# Fitting a nanobody to phosphoribosyl-AMP cyclohydrolase

How do you cover a greasy patch of protein when charged groups lie all around it? That was the problem on our target, phosphoribosyl-AMP cyclohydrolase, an enzyme of histidine biosynthesis. Its helices offered tryptophan, proline and aliphatic side chains, while the neighbouring loops carried arginines and acids.

The target sequence: MEARPLATPEEAWRIASSLRYRHIEGTVVAVVQDVETKEVLMVGHMDPIAVVLTLTTGLAHYYSTTRKRIWLKGETSGHYQIVKEFRSDCDGDAVVIKVVQIGAACHTGSRSCFESKYSLIKALKLSLRHG

The starting nanobody: QVQLQESGGGLVQAGGSLRLSCAASGRTSSISLMGWFRQAPGTEREFVAAIGWNGDYTYYADSVKGRFTISIDKAKNTVYLQMNSLKPEDTAVYYCAALASSTRRGAYQYWGQGTQVTVSS

Folding the sequences together gives this model.
């Protein structure tokens, strides 16, 4: 279980420069999936340096909108995310990354930040009339 | 818009040292990442080193690790590349680059004019 670069530094710079950092504080949205189960583990933000570090180390880095800095996921807890795939969306303002999640993805201790502790809302099986 | 001006290039003997500077001006508050690239005649431009605009993250190409150090003086909006233990294969034009981001327009990439470094044996 060892991280491997996804890109050379030159390719990482090129990929980072091609993205559209138009969300909060100059970031793209990062959707994080478990590489095997495809479960969404968390959603984060990446600025250009977080993208470059993620691609060149193979370890997920995010921009913290609360702390106004880049952080290596797992740097304190050991719950790293080993990145196996990095894909931008059609607009270039979001990415999906597929990871091997070490330990819990969520600060609450849950494997996924979307582990339901509240009522799950599902679509009703009702016919709704729209004008 | 951001303007970048390199300086500090020159001729140096193998084993010697040189420090490059890159002064940034203009809308420098939008800069996220600064880097150094180099291009020798007949080759593709290659990555050398990068630093976060706030100085907290550095990355180096394998070919320069342990020999080159990138740093920043935020008070002067200036990025440095300290090059030690220079080899003839380090001979190239060195370019400073900036990657800036804006919530309105996405990413912008800016380049300096380049400074020649020549390492003689």
């Amino acid at each position: 279980m060892e991280a491997r670069p996804l890109a050379t530094p030159e390719e990482a710079w090129r990929i980072a420069s091609s993205l559209r950092y138009r969300h909060i504080e100059g970031t793209v949205v990062a959707v994080v999936q478990d590489v095997e189960t495809k479960e969404v583990l968390m959603v984060g933000h990446m600025d250009p340096i977080a993208v470059v570090l993620t691609l060149t180390t193979g370890l997920a880095h995010y921009y913290s909108t609360t702390r106004k800095r880049i952080w290596l996921k797992g740097e304190t807890s050991g719950h790293y995310q080993i990145v196996k795939e990095f894909r931008s969306d059609c607009d270039g303002d979001a990415v999906v990354i597929k990871v091997v999640q070490i330990g819990a993805a969520c600060h609450t201790g849950s494997r996924s930040c979307f582990e339901s502790k509240y009522s799950l809302i599902k679509a009703l099986k009702l016919s709704l009339r729209h004008g | 818009q951001v303007q970048l001006q390199e300086s500090g290039g020159g001729l140096v003997q193998a084993g010697g040292s040189l420090r490059l500077s890159c002064a940034a001006s203009g809308r420098t508050s939008s800069i996220s990442l600064m880097g150094w690239f180099r291009q020798a005649p007949g080759t593709e431009r290659e990555f050398v080193a990068a630093i976060g605009w706030n100085g907290d993250y550095t990355y180096y190409a394998d070919s320069v690790k342990g020999r080159f150090t990138i740093s920043i003086d935020k008070a002067k909006n200036t990025v440095y590349l300290q090059m030690n233990s220079l080899k003839p294969e380090d001979t190239a034009v060195y370019y400073c680059a900036a990657l800036a981001s804006s919530t309105r327009r996405g990413a912008y990439q800016y380049w300096g004019q380049g400074t020649q470094v020549t390492v003689s044996s």

Residues are numbered sequentially along each chain, without an antibody numbering scheme. All structures and effects here came from a structure prediction model, and real binding may differ. A script chose the edits, and each variant was built on and compared with the running best, initially the starting nanobody.

## S32V+Y57R+Y59R

We began with three edits at once. In CDR1, S32 lay against the target's P48. In CDR2, Y57 covered target I49 and L53, and Y59 met target P9 and T56.

With S32V+Y57R+Y59R, predicted binding came out far weaker than for the running best. The model could not place this variant reliably. Trading two aromatic rings for charges over a mostly nonpolar surface was a likely cause, though the edits could not be separated.

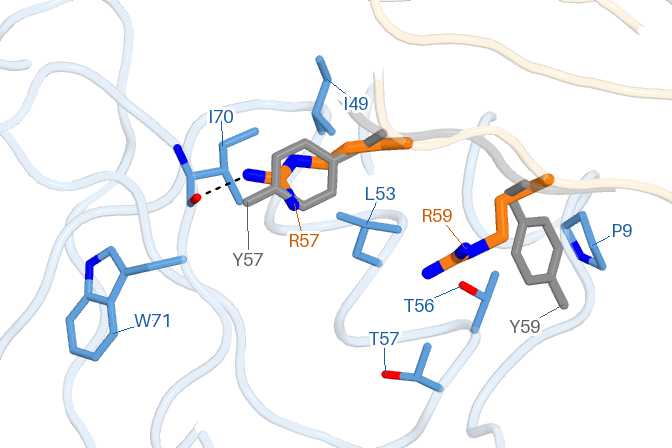
Y57R and Y59R near target P9, I49, L53 and T56, with old side chains gray, new ones orange and target residues blue. Only one of the repeated predictions is pictured each time, with dashes for its possible hydrogen bonds; the discussion ignores those that don't recur across predictions.

## G35D+G52D+L99F

G35 in CDR1 grazed the target's W13, and G52 in CDR2 grazed its I49. L99 in CDR3 nestled among target W13, A16, S17 and P48.

With G35D+G52D+L99F, the binder was expected to bind far less tightly. No trustworthy complex emerged. Every edit added bulk, and two brought acids toward nonpolar groups, so there were several suspects.

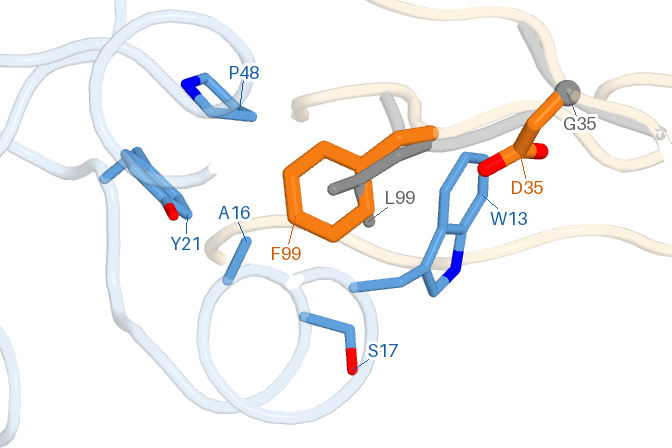
L99F and G35D laid onto the earlier pose, near target W13, A16, S17, Y21 and P48.

## G35E

Here the binder's G35, at the edge of target W13, alone became glutamate.

By the model's reckoning, the G35E variant was a far weaker binder than the running best. Its placement was uncertain. Glycine probably left room for the tryptophan ring, room that either acid would have filled with a charge that is costly to bury.

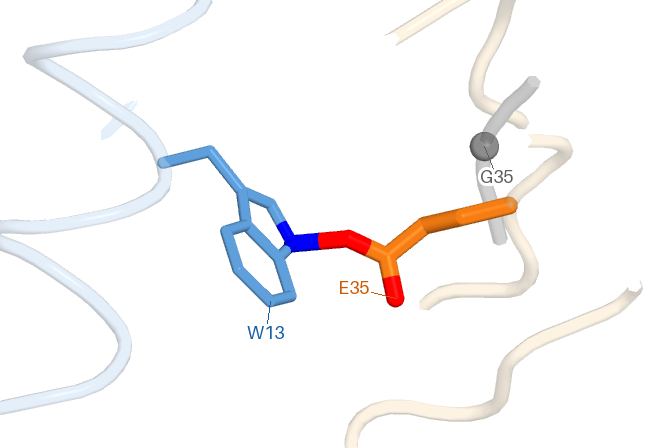
G35E beside target W13.

## Y57K

Next, lysine replaced the binder's Y57, whose ring rested on target I49 and L53.

Y57K was predicted to disfavor binding strongly, and the model settled on no dependable arrangement. Lysine, like arginine before it, presumably made a poor substitute for a flat ring on two aliphatic side chains.

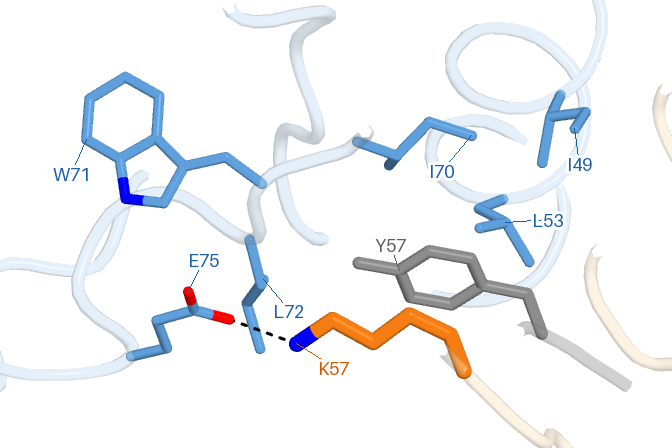
Y57K with target I49, L53 and I70 among the nearby residues.

## L33M+L99I+Q109D

L33 in CDR1 touched the target's W13 and I49, and L99 sat among its W13, A16, S17 and P48. Q109 in CDR3 hydrogen-bonded to target W13 and leaned on S17.

With L33M+L99I+Q109D, computed binding came out stronger, and this became the running best. M33 kept the leucine's partners and also reached target P48, while I99 held the same neighbours as before. D109 stayed against target S17 without the hydrogen bond, and binder S101 and T103 lost contact with target P48 and E25, respectively. Flexible methionine may have filled the patch better, but the credit belonged to the set.

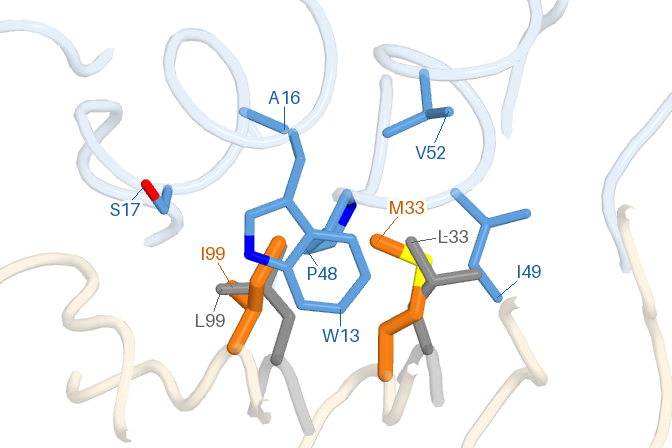
L99I and L33M among target W13, A16, S17, P48, I49 and V52.

## G55S

G55 in CDR2 had no lasting contact with the target.

With G55S, the binder was expected to bind far more tightly, and we carried the edit forward. Serine settled against Y63, R69 and I70 on the target's strands. Binder N54 now met Y63 too, and binder R105 reached target R20, despite their like charges. A small side chain seemed to have extended the interface onto the strands, perhaps also steadying the loop, since serine is less flexible than glycine.

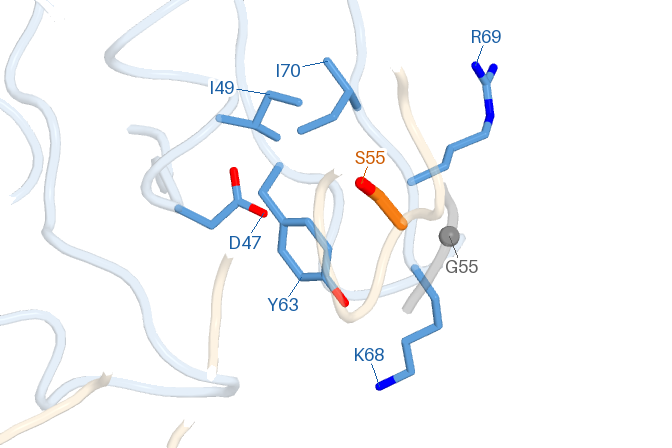
G55S near target Y63, R69 and I70, with the old binder laid onto the new pose.

## A107P

In the running best, A107 of CDR3 only brushed the target's S17.

By the model's reckoning, the A107P variant was about as good a binder as the running best, which stayed in place. Proline brushed S17 in the same way. Binder S101 left target Y21, R105 left target R20, and a hydrogen bond that D109 had by then formed to target W13 disappeared. Those contacts apparently mattered little, or loop stiffening offset them.

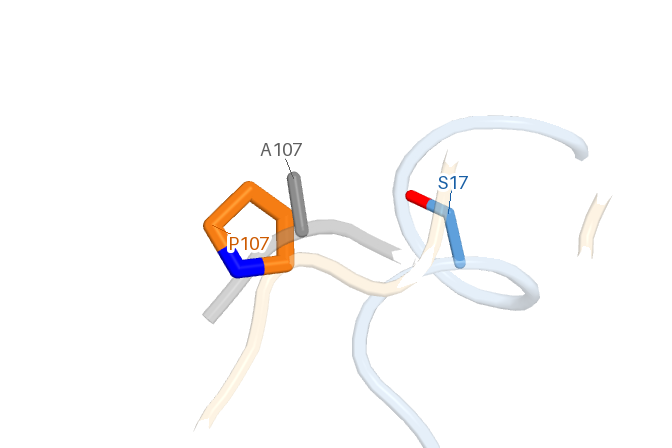
A107P beside target S17.

## G52A+N54S

Both edits lay in CDR2, where G52 skimmed the target's I49 and N54 rested on its Y63.

G52A+N54S was predicted to disfavor binding strongly. Alanine made fuller contact with I49, but S54 hardly reached Y63. Binder S55 lost target R69 and I70, and S101 lost target Y21. The extra methyl may have pushed the loop off the strands, or the shorter serine may have failed to hold it there.

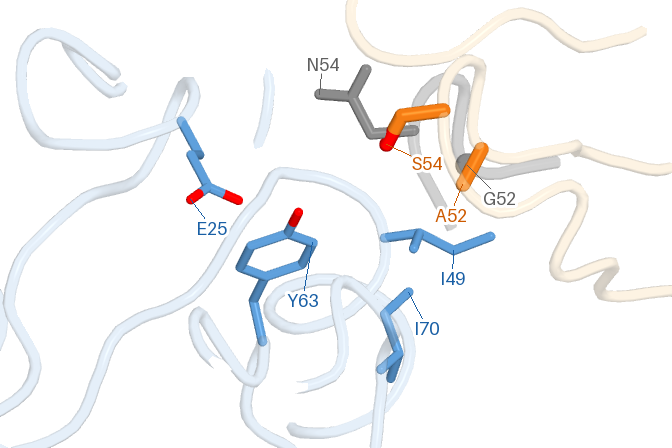
N54S and G52A near target E25, I49, Y63 and I70.

## A100V

A100 in CDR3 made no regular contact with the target.

With A100V, predicted binding came out about equal to the running best, so the edit was not kept. Valine found no steady partner either, and its added nonpolar surface presumably had nothing to cover.

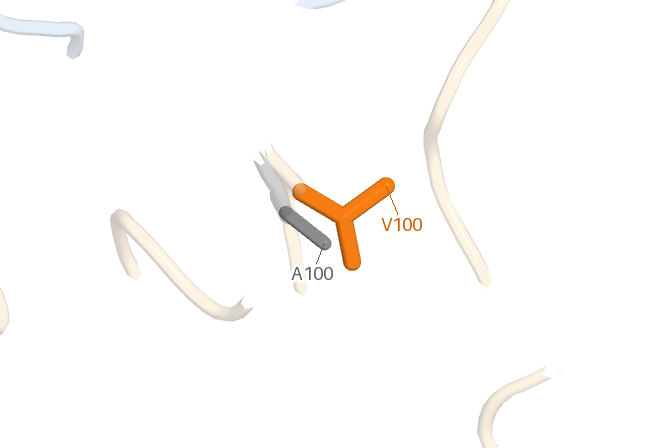
A100V, with no target residue close enough to be drawn.

## N54A+Y57F

The binder's N54 lay on target Y63, while Y57 now spanned target I49, L53 and I70.

With N54A+Y57F, the binder was expected to bind less tightly. Phenylalanine kept the tyrosine's partners, but alanine only skimmed target Y63 and K68. Hydrogen bonds from binder Y108 to target R20 and from D109 to target W13 also vanished. Shortening residue 54 looked the likelier cause, although the missing hydroxyl at 57 could have contributed.

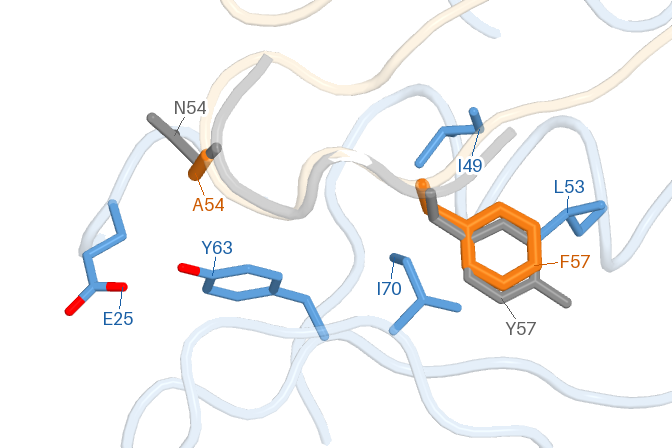
Y57F and N54A near target I49, L53, Y63 and I70.

## S102L

S102 in CDR3 made only glancing contact with the target's R20.

By the model's reckoning, the S102L variant matched the running best as a binder, and it was set aside. Leucine found nothing to hold. Binder R105 moved away from target R20, and D109 lost its hydrogen bond to target W13. Position 102 seemed to lie outside the working interface.

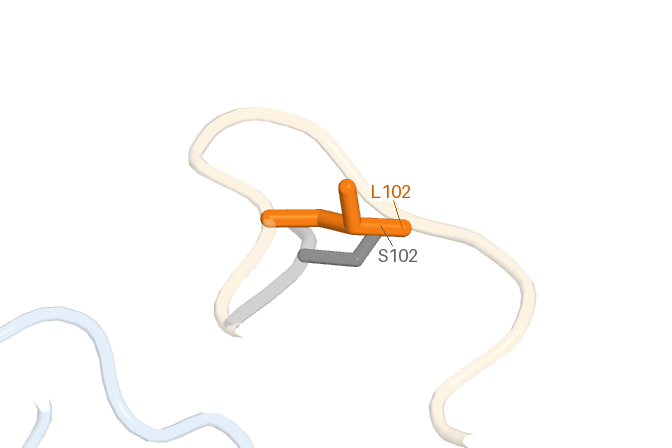
S102L, with no target residue near enough to appear.

## S32Y+M33T+I99S

The binder's S32, M33 and I99 all converged on target P48. M33 also touched target W13 and I49, and I99 touched W13, A16, S17 and Y21.

S32Y+M33T+I99S was predicted to disfavor binding heavily, leaving no credible docked structure. Two nonpolar side chains had become smaller and polar, which probably hollowed out the core. The bulky tyrosine may have added crowding.

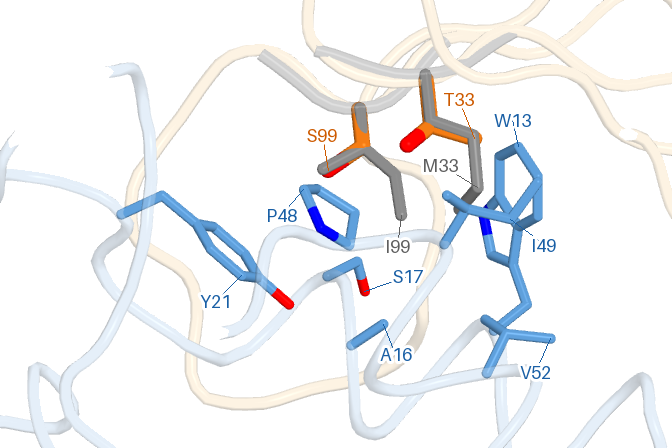
I99S and M33T laid onto the earlier pose, near target W13, Y21, P48 and I49.

## S55Y+T103D+Y108D

The binder's S55 sat against target Y63, R69 and I70, and T103 in CDR3 grazed target R20. Y108, also in CDR3, lay along target S17 through R20, with a backbone-to-backbone hydrogen bond to S17 and another hydrogen bond to R20.

With S55Y+T103D+Y108D, computed binding came out weaker than for the running best. Y55 kept the serine's partners, added target I49 and hydrogen-bonded to target D47. But D103 held nothing and D108 scarcely reached S17, so neither acid paired with R20. Binder A107 gained a backbone hydrogen bond to target L19, while N54 lost target Y63. Losing the broad cover of Y108 plausibly outweighed the gains, though no edit was isolated.

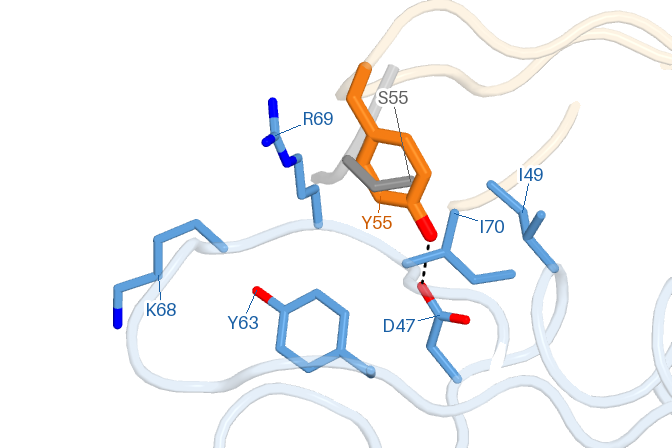
S55Y among target D47, I49, Y63, K68, R69 and I70.

## A100V+A107P

These CDR3 edits had each been neutral alone. A100 had no steady target partner, and A107 just brushed target S17.

With A100V+A107P, the binder was expected to bind more tightly, and both edits entered the running best. V100 lightly touched target Y21, P107 had no steady contact, and D109 lost its hydrogen bond to target W13. The contacts did not explain the gain. Perhaps a branched residue and a proline together restrained the loop in a useful shape.

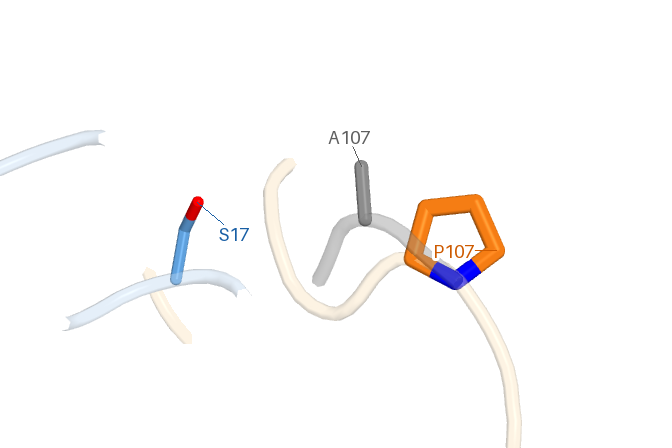
A107P near target S17.

## G52W

Now the binder's G52, just within reach of target I49, became tryptophan.

By the model's reckoning, the G52W variant was a far weaker binder than the running best. No convincing complex was found. A greasy ring might seem a good partner for isoleucine, but there was probably no space for it.

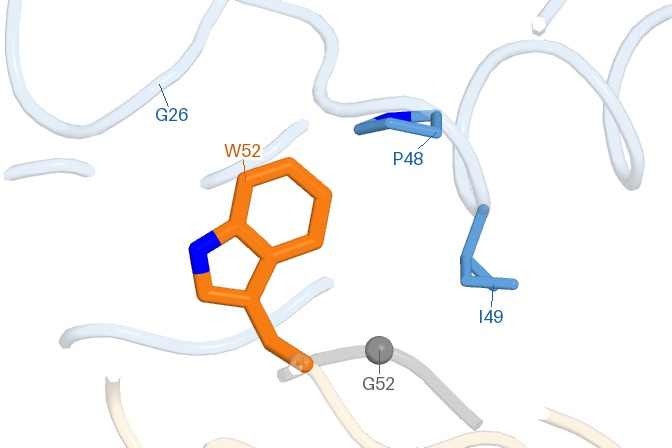
G52W near target G26, P48 and I49.

## I99F

The binder's I99 filled the space among target W13, A16, S17, Y21 and P48.

I99F was predicted to disfavor binding strongly. Phenylalanine lost W13 while keeping the others, and CDR3 rearranged. Binder R105 gave up a salt bridge to target D91, and Y108 no longer lay against target S17. New hydrogen bonds to target S18 and S88 did not compensate. The site seemed to suit leucine or isoleucine better than a rigid ring.

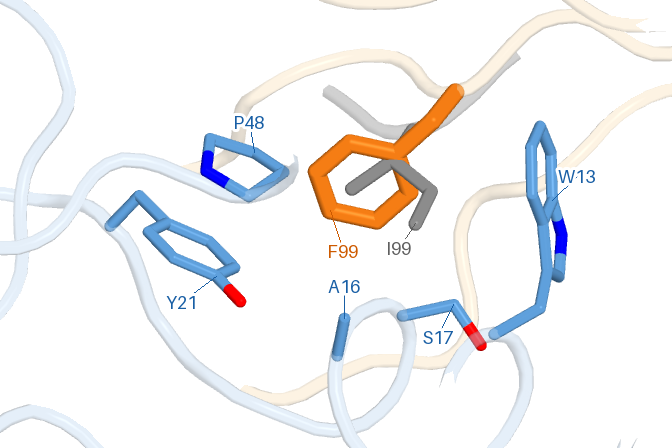
I99F among target W13, A16, S17, Y21 and P48.

## G52D

Here aspartate was tested by itself in place of the binder's G52, which skimmed target I49.

With G52D, predicted binding came out far weaker than for the running best. The aspartate pressed on I49 and brought its charge close to the target's acidic D47. Binder Y59 lost target P9 and T56, and F47 lost target E10, despite new contacts elsewhere. Repulsion probably contributed, but variants with neutral alanine or tryptophan had also suffered, suggesting a more general lack of room.

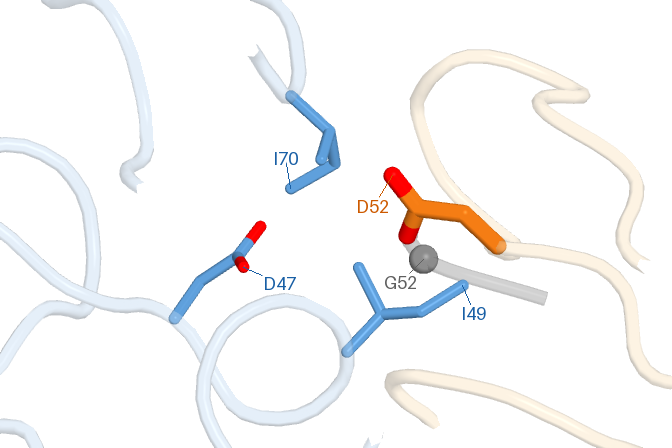
G52D near target D47, I49 and I70.

## M33L+N54S

The binder's M33 touched target W13, P48 and I49, and N54 rested on target Y63.

With M33L+N54S, the binder was expected to bind far less tightly. The restored leucine missed P48, and serine had no steady contact. Binder Y59 lost its hold on target T56, including a hydrogen bond, and I99 lost target Y21. Every variant that shortened N54 had fared worse, but always alongside another edit, so its role remained an inference.

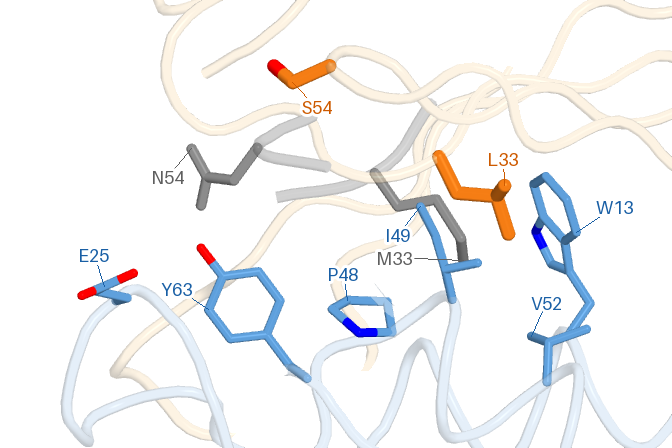
M33L and N54S near target W13, P48, I49 and Y63.

## The design carrying L33M+G55S+L99I+A100V+A107P+Q109D

This was the best design overall, with a confidently modelled interface and predicted binding far stronger than at the start.

Its sequence: QVQLQESGGGLVQAGGSLRLSCAASGRTSSISMMGWFRQAPGTEREFVAAIGWNSDYTYYADSVKGRFTISIDKAKNTVYLQMNSLKPEDTAVYYCAAIVSSTRRGPYDYWGQGTQVTVSS

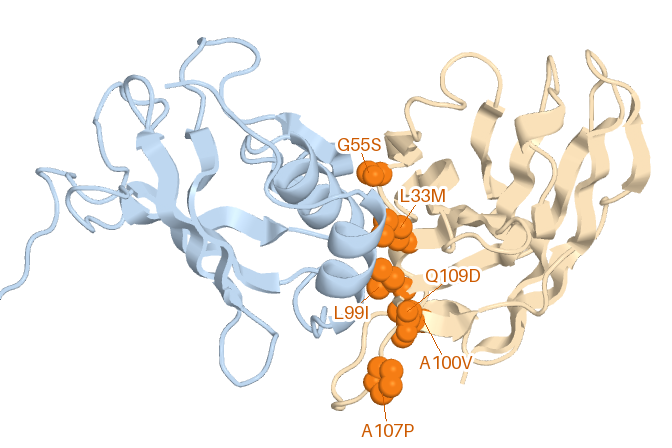
The whole final complex, with the target pale blue, the binder pale orange and side chains that differ from the start as orange spheres.

So what did this target want? The predictions favored a snug nonpolar core around its W13, P48 and I49, built from methionine at binder position 33 and an aliphatic residue such as isoleucine at 99, with F37 and A97 also covering W13. They favored aromatic rings at 57 and 59 over the target's helical surface, and a small serine at 55, beside N54, reaching its strands.

In CDR3, the favored design laid Y108 along target S17 through R20 and paired R105 with target D91. V100 and P107 helped only together, and position 102 offered little.

The predictions argued against an acid in place of G35, added side chains at G52, a positive charge at 57 and a ring at 99. Less certainly, because those edits came in groups, they also argued against shortening N54, removing the ring of Y108, or putting small polar residues at 33 and 99.